Student: The target is the flagellar protein FlgN: MHMGSTAGQLRQILERELAIHRELLRLARSRHLLLKQGRFDEAADLAVLEAAYIVTLRELEARRRQLRHKTSTTVPDVATFTRQIATLVRGLGAVERANRTLWSERVLAPALAAIASASTSQAQARLN

The starting nanobody, numbered sequentially along its chain, is: EVQLVESGGGLVQPGGSLRLSCAASGFTISDYVIAWFRQAPGKEREGVSGINSRLGVTYYADSVKGRFTISSDNAKNTVYLQMNSLRPEDTAVYYCARLPYRGGFYLPGGDSTYWGKGTLVTVSS

In silico complex, binder last:
């Protein structure tokens, strides 16, 4: 396990990063549908899975940076992995922006309206 | 104990700016939706803006969109409301609140809203 092993490790890390980005996009799209359907608890459950994937992704990115400093060997298909990951990141960004809009319109706006209407008496009682 | 302490209110001329602060203690702001409400004399309280810093979600009432910005500093456990282009109709007591939504999620059985004492904003010539 020599120079090919380092290049092999970089390739394996990129494969895992790609797979995780695919899962993040799948989860974001599932959350989008759940939000549109008003299934907010189920959308929240998927956010927990997303957080776990993000932690793993950050660990993989850090390891990749370390290994990259140790080798001048070209890893096969690095440009292909990079392009695929970039495409997924752009797609994820678009879906997440749409999800933020749905949260604002379907969760935050109604919550603030309901709390403002219901809480006037409660707020006064607590202040007194 | 959960506490929310608003500050930054005062008297300002129309067109001016103020930044309100909501310093939280007894809980981590990134675990909850934090919102600003306001109540002018003789009027019902209204929602102004809200933030879920964990999800990166913000909300603004139509009356303040483009003029107000909500933000958080999680290290200081503080939420801010930057108010620009202030108008006389923005005159109100502003309240910070922790909503019963935890991290953007509804919390059954733990759904009390916690309110600060408020800070007065007066916009007048």
């Amino acid at each position: 396990m020599h120079m090919g092993s380092t290049a092999g490790q970089l390739r394996q890390i990129l494969e895992r990063e790609l797979a995780i980005h695919r899962e993040l996009l799948r989860l974001a799209r599932s959350r989008h549908l759940l939000l549109k359907q008003g299934r907010f608890d189920e959308a929240a459950d998927l956010a927990v899975l997303e957080a776990a994937y993000i932690v793993t992704l950050r660990e993989l990115e850090a390891r990749r940076r370390q290994l990259r400093h140790k080798t001048s060997t070209t890893v096969p298909d690095v440009a292909t992995f990079t392009r695929q990951i970039a495409t997924l990141v752009r797609g994820l960004g678009a879906v997440e922006r749409a999800n933020r809009t749905l949260w604002s319109e379907r969760v935050l706006a109604p919550a603030l309206a309901a709390i403002a209407s219901a809480s006037t008496s409660q707020a006064q009682a607590r202040l007194n | 104990e959960v506490q929310l302490v608003e500050s930054g209110g005062g008297l300002v001329q129309p067109g001016g700016s103020l930044r309100l602060s909501c310093a939280a203690s007894g809980f981590t702001i990134s675990d909850y939706v934090i919102a600003w409400f306001r109540q002018a004399p003789g009027k019902e309280r209204e929602g102004v803006s809200g933030i879920n810093s964990r999800l990166g979600v913000t909300y603004y009432a139509d009356s303040v969109k483009g003029r107000f910005t909500i933000s958080s500093d999680n290290a200081k456990n503080t939420v801010y409301l930057q108010m620009n282009s202030l108008r006389p109709e923005d005159t109100a007591v502003y309240y910070c609140a922790r909503l019963p939504y935890r991290g953007g999620f509804y919390l059954p059985g733990g759904d009390s809203t916690y309110w600060g004492k408020g800070t007065l904003v007066t916009v007048s010539s």

Tutor: All the structures and effects we discuss are computed, not measured by experiment.

Student: Suppose G50S/V57L/L99I/Y114P is introduced into the binder. What happens to its binding?

Tutor: It is predicted to weaken sharply, leaving no reliable bound arrangement. In the starting design, CDR2's V57 rests against target R100, W103, S104 and L108, and CDR3's L99 against target I115. G50 only grazes the target and Y114 makes no lasting contact. Even similar side chains may fit differently, but no single replacement can be blamed.

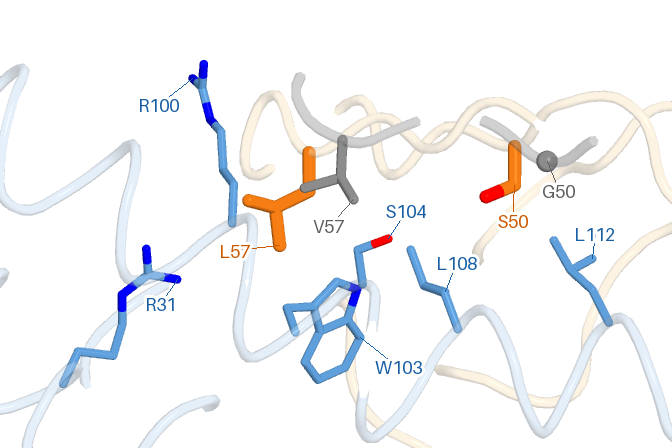
V57L and G50S near target W103 and L108, with old side chains gray, new ones orange and target residues blue. Only one of the repeated predictions is pictured each time, with dashes for its possible hydrogen bonds; some don't hold up in repeat predictions, and the text doesn't count them.

Student: Suppose G56Y/Y59V is present. Is this a poorer binder?

Tutor: Yes, a poorer one by prediction, with an uncertain placement. CDR2's Y59 covers target L108, A109 and L112, which valine may be too short to reach. Tyrosine also adds bulk where G56 skims target R100. The starting design remains the current lead.

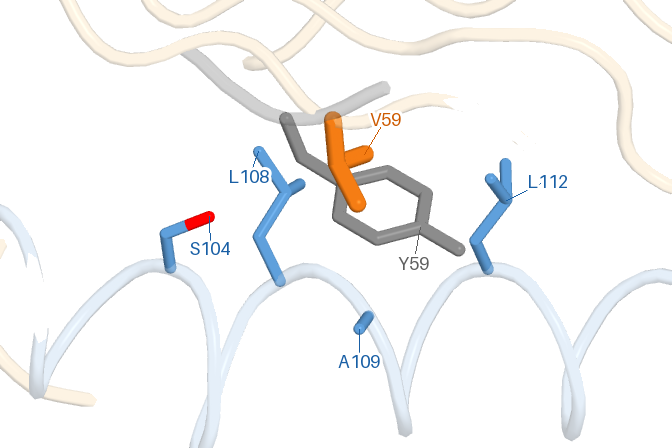
Y59V with target L108, A109 and L112.

Student: Does Y59N/S112M tend to improve or spoil binding?

Tutor: It is predicted to improve it. N59 keeps tyrosine's contacts and adds a hydrogen bond to target S104, while CDR3's M112 settles against target Q122. Framework R45 gains hydrogen bonds to the backbone of target I115, A116 and A118, although binder V33 and A35 loosen their contacts. The new bonds plausibly explain the gain, and this becomes the current lead.

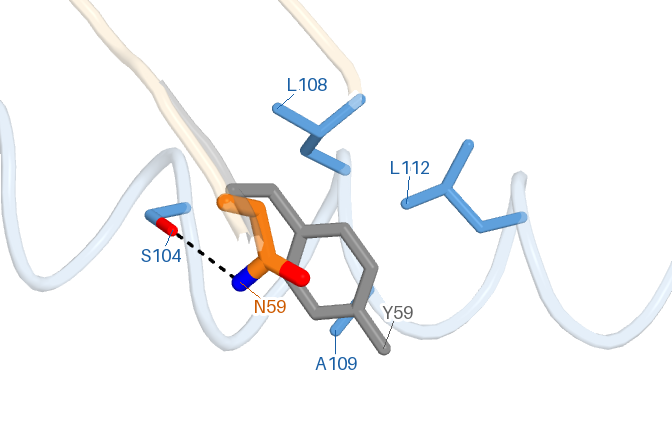
Y59N with target S104, L108, A109 and L112.

Student: Is L55A/T58E harmful or helpful to the complex?

Tutor: Very harmful in the model, which finds no convincing complex. In CDR2, L55 leans on target W103 and T58's backbone bonds to target S104. Glutamate retains those backbone atoms, so any effect on that bond is probably indirect.

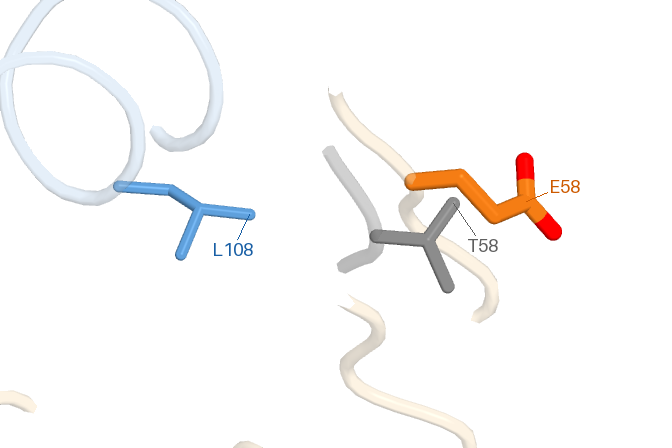
T58E beside target L108.

Student: What happens to affinity with L99V/Y106W?

Tutor: Predicted affinity falls steeply, and the binder's position becomes unclear. Shortening L99 may cost its hydrophobic contact with target I115. CDR3's Y106 has no stable contact in the current lead, though a larger ring could disturb the loop.

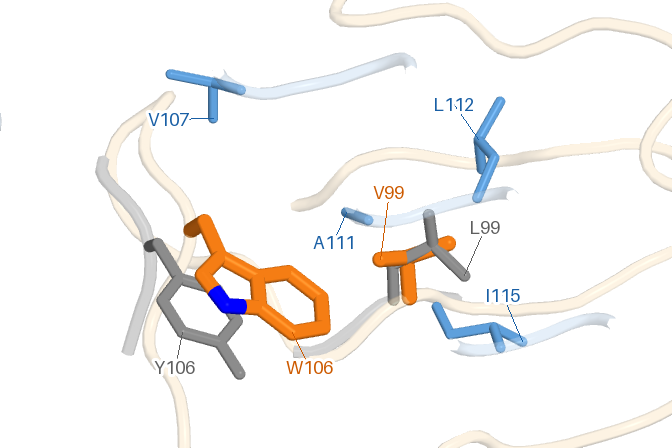
Y106W and L99V with target A111, L112 and I115.

Student: Suppose we introduce T58A/Y101P. How does binding respond?

Tutor: It likely weakens a great deal, with no dependable pose. CDR3's Y101 lies against target W103 and V107. Proline removes that ring and constrains the backbone, but the replacement at T58, beside target S104, may also contribute.

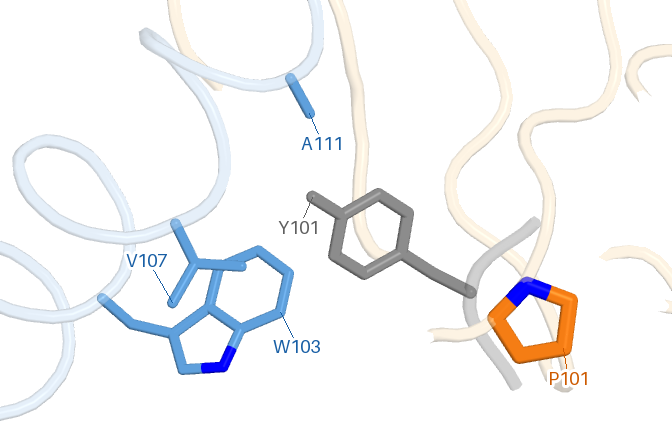
Y101P overlaid on the earlier design's pose, with target W103, V107 and A111.

Student: With Y101F/F105K, does the binder become poorer?

Tutor: No, it is predicted to be better. F101 keeps target W103 and V107 and adds A111, a nonpolar patch that seems to suit a ring without a hydroxyl. Also in CDR3, F105 touches target A44, whereas K105 reaches target D41, bringing positive charge to an acidic area. Both replacements enter the current lead.

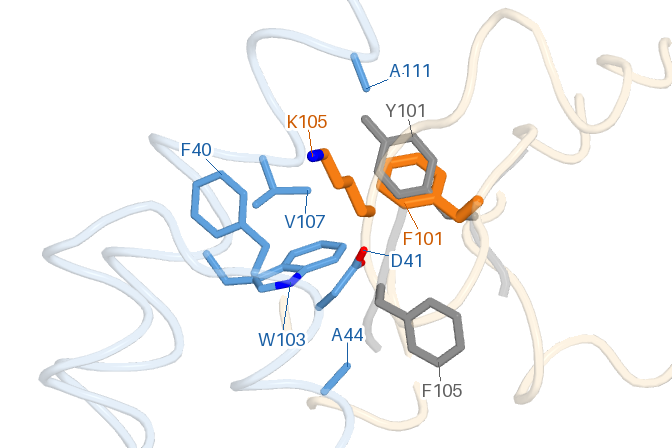
Y101F and F105K with target D41, A44, W103, V107 and A111.

Student: Is A35W/V57E likely to improve or spoil binding?

Tutor: It is expected to spoil it badly, and no clear binding mode emerges. Tryptophan may crowd the spot where CDR1's A35 brushes target L112. Glutamate at binder 57 could pair with target R100, but also puts charge against target W103.

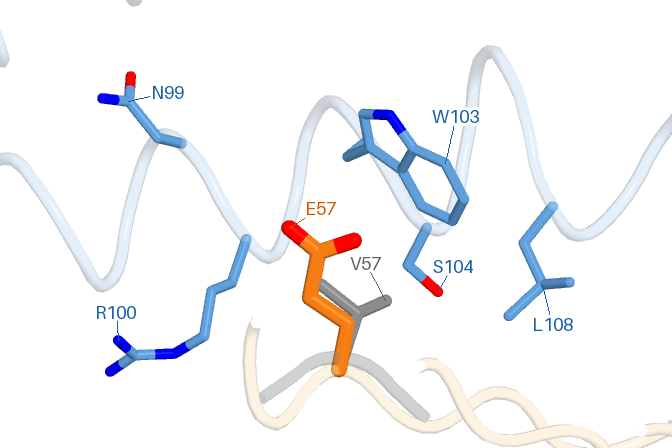
V57E overlaid on the earlier design's pose, with target R100, W103 and S104.

Student: Does V33N/L99A harm or help the complex?

Tutor: It does great harm in the prediction, leaving the pose unresolved. CDR1's V33 lightly touches target W103 and L108, a poor setting for a polar amide. Alanine at binder 99 probably cannot reach target I115. Isoleucine, valine and alanine there all accompany large losses, though never alone.

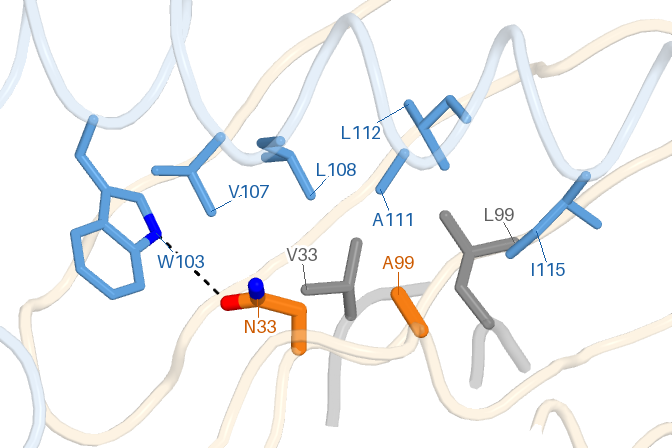
V33N and L99A with target W103, L108 and I115.

Student: What does N52S/L55D/V57I/G110Q do to affinity?

Tutor: Predicted affinity rises. In CDR2, S52 retains asparagine's contact with target W103, and I57 keeps target R100, W103 and S104 with a slightly larger hydrophobic group. D55 gives up leucine's contact with that tryptophan and just brushes target R100, while CDR3's Q110 has no regular partner. Binder N59 leaves target L112 but gains a bond to the backbone of target S104. The four share the credit and join the current lead.

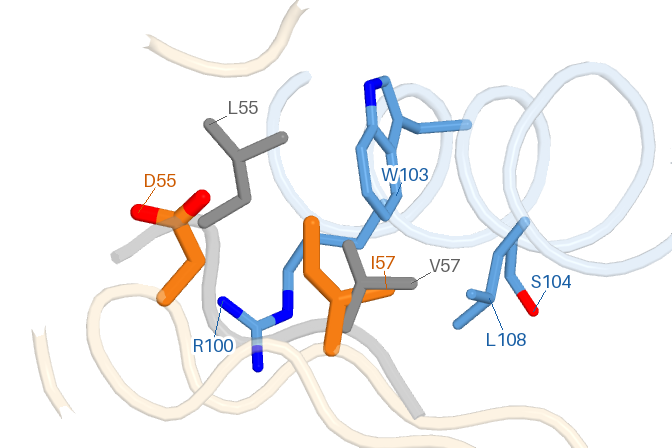
V57I and L55D with target R100, W103 and S104.

Student: Suppose D55W/I57D/Y106F/M112Y is introduced. What becomes of binding?

Tutor: It probably weakens. D57 loses isoleucine's contact with target S104 and sets a charge against target W103, while binder K105 slips off target A44, which it touches in the current lead. Y106 by now rests on target A111 and I115, and F106 adds A114. W55 reaches target A47 and Y112 grazes target Q124, but these additions evidently don't compensate.

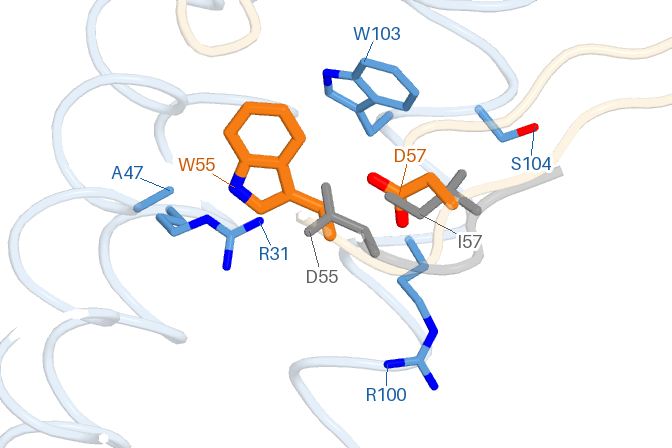
I57D and D55W with target A47, R100, W103 and S104.

Student: Suppose F101L/T113M is present. Is the binder poorer?

Tutor: Yes, far poorer by prediction. L101 keeps target W103 but loses V107 and A111, suggesting that the ring's breadth matters. The loss comes even though CDR3's M113 presses closer to target I115 and binder G104 gains a backbone bond to target W103.

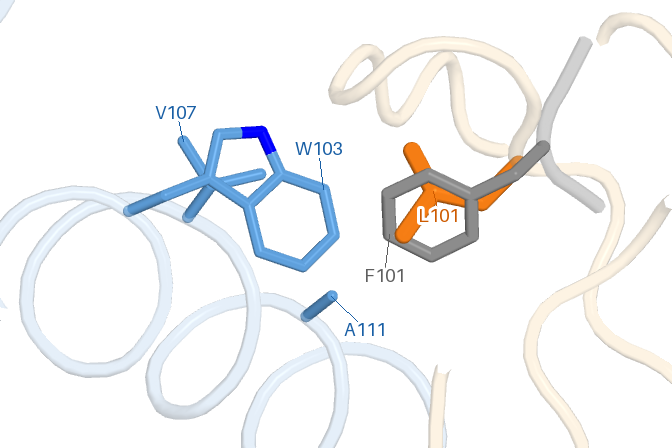
F101L with target W103, V107 and A111.

Student: Does I57W/P100L/Y106M/M112A improve binding or spoil it?

Tutor: The prediction is that it spoils it severely, with no trustworthy placement. Tryptophan may be too large for I57's site beside target R100 and W103. CDR3's P100 and Y106 both contact target I115, so two parts of the interface change at once. M112 no longer has a consistent contact to lose.

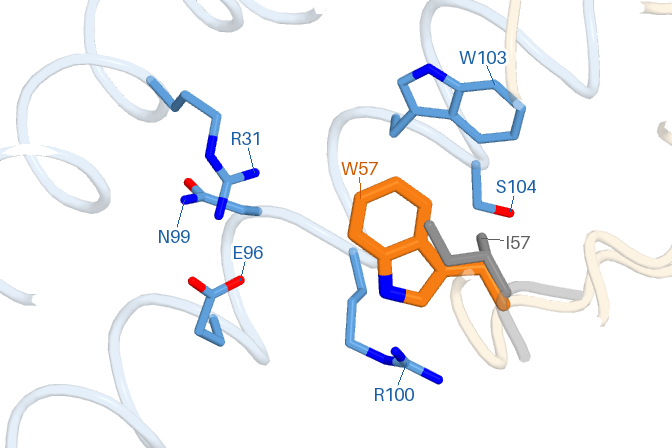
I57W overlaid on the earlier design's pose, with target R100, W103 and S104.

Student: Is I51F/N59Q harmful or helpful?

Tutor: Harmful, as modelled. Q59 still bonds to the side chain of target S104 but loses the bond to its backbone, so the shorter amide may fit better. Touching target L112 again does not offset this, nor does binder F101 reaching target L108. CDR2's position 51 only skims that leucine with either residue.

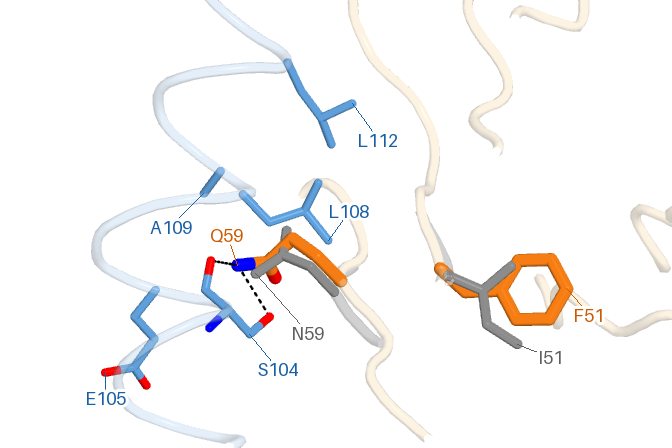
N59Q and I51F with target S104, L108, A109 and L112.

Student: What happens to affinity with G56H/Y106V?

Tutor: Computed affinity falls. V106 gives up tyrosine's contacts with target A111 and I115 and merely grazes target D41. H56 adds only a faint touch on target R100, so the lost packing is a plausible cause.

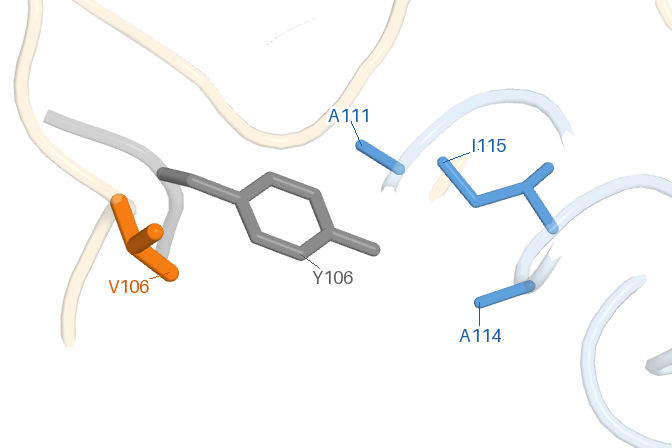
Y106V with target A111, A114 and I115.

Student: Suppose we introduce G104F/Y106I/Q110L/M112Y. How does binding change?

Tutor: Probably very little. I106 also loses target A111 and I115, but CDR3's F104 packs against target A44, A47 and W103, where glycine makes little contact. One may offset the other. L110 and Y112 find no lasting partners, and the current lead stays.

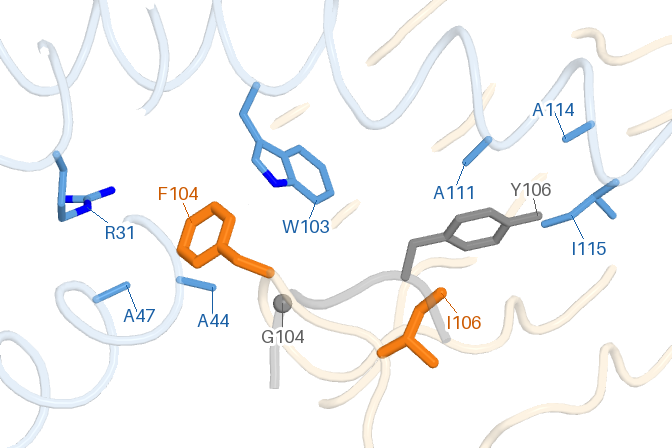
G104F and Y106I with target A44, A47, W103, A111 and I115.

Student: Does G56D/G103S make this a poorer binder?

Tutor: No, it is predicted to be about as good as before. D56 only brushes target R100, and CDR3's S103 skims target A44 just as glycine does. Neither is carried forward.

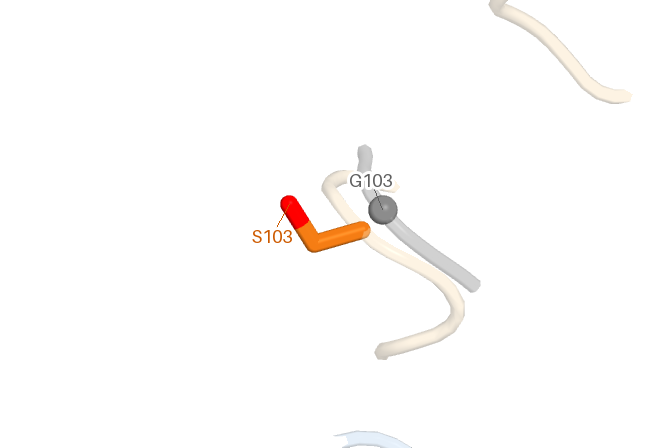
G103S, with no target residue close enough to be drawn.

Student: Does Y106W/G109F tend to improve or spoil binding?

Tutor: It is predicted to spoil it. W106 loses target A111 and only grazes target D41 and I115, so the larger ring seems to fit less well. CDR3's F109, like glycine, stays clear of the target.

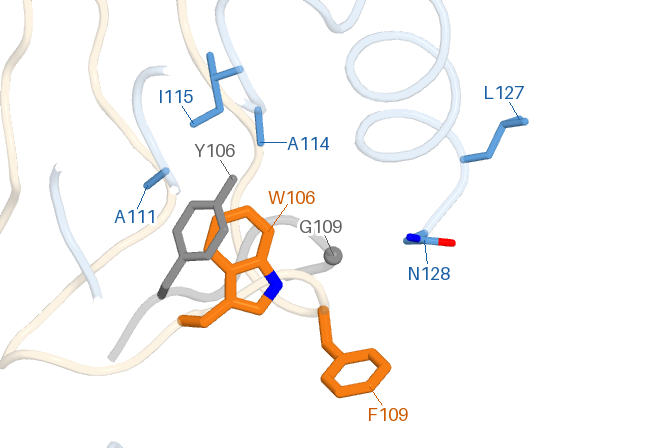
Y106W and G109F with target A111, A114 and I115.

Student: Which design is best overall?

Tutor: The one carrying N52S/L55D/V57I/Y59N/Y101F/F105K/G110Q/S112M. It is predicted to bind far better than the start, with moderate confidence in its interface: EVQLVESGGGLVQPGGSLRLSCAASGFTISDYVIAWFRQAPGKEREGVSGISSRDGITNYADSVKGRFTISSDNAKNTVYLQMNSLRPEDTAVYYCARLPFRGGKYLPGQDMTYWGKGTLVTVSS

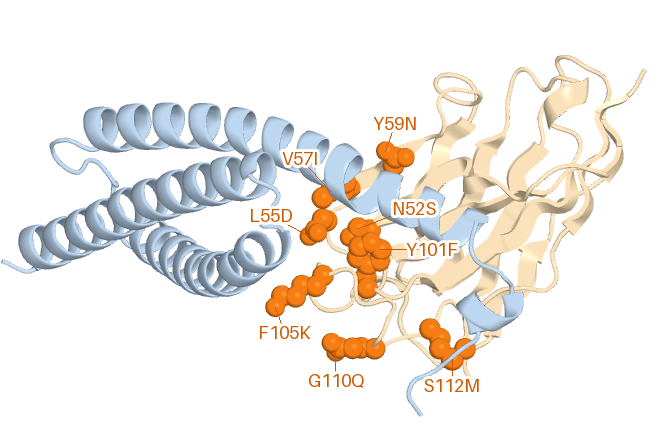
The final complex, with the target pale blue, the binder pale orange and side chains that differ from the start as orange spheres.

Student: What does this target want from a binder?

Tutor: The predictions favor hydrophobic cover along the target's helical stretch from R100 to A116, secured by a few polar contacts. Around target W103, they favor small S52, a compact branched side chain like I57, and the ring of F101, which also spans target V107 and A111. Target S104 takes hydrogen bonds from the binder's T58 backbone and the short amide of N59.

Target I115 is surrounded by binder L99, P100 and Y106 and framework F37 and W115, while binder R45 bonds to the nearby target backbone. A positive residue suits binder 105, where lysine forms a salt bridge with target D45 in the final model.

The predictions disfavor acidic or very bulky residues at binder 57, a longer amide at 59, replacing L99, and losing the ring at 101. Giving up Y106's packing looks costly unless contact is gained elsewhere. Because every candidate combines replacements, these preferences for single positions remain inferences.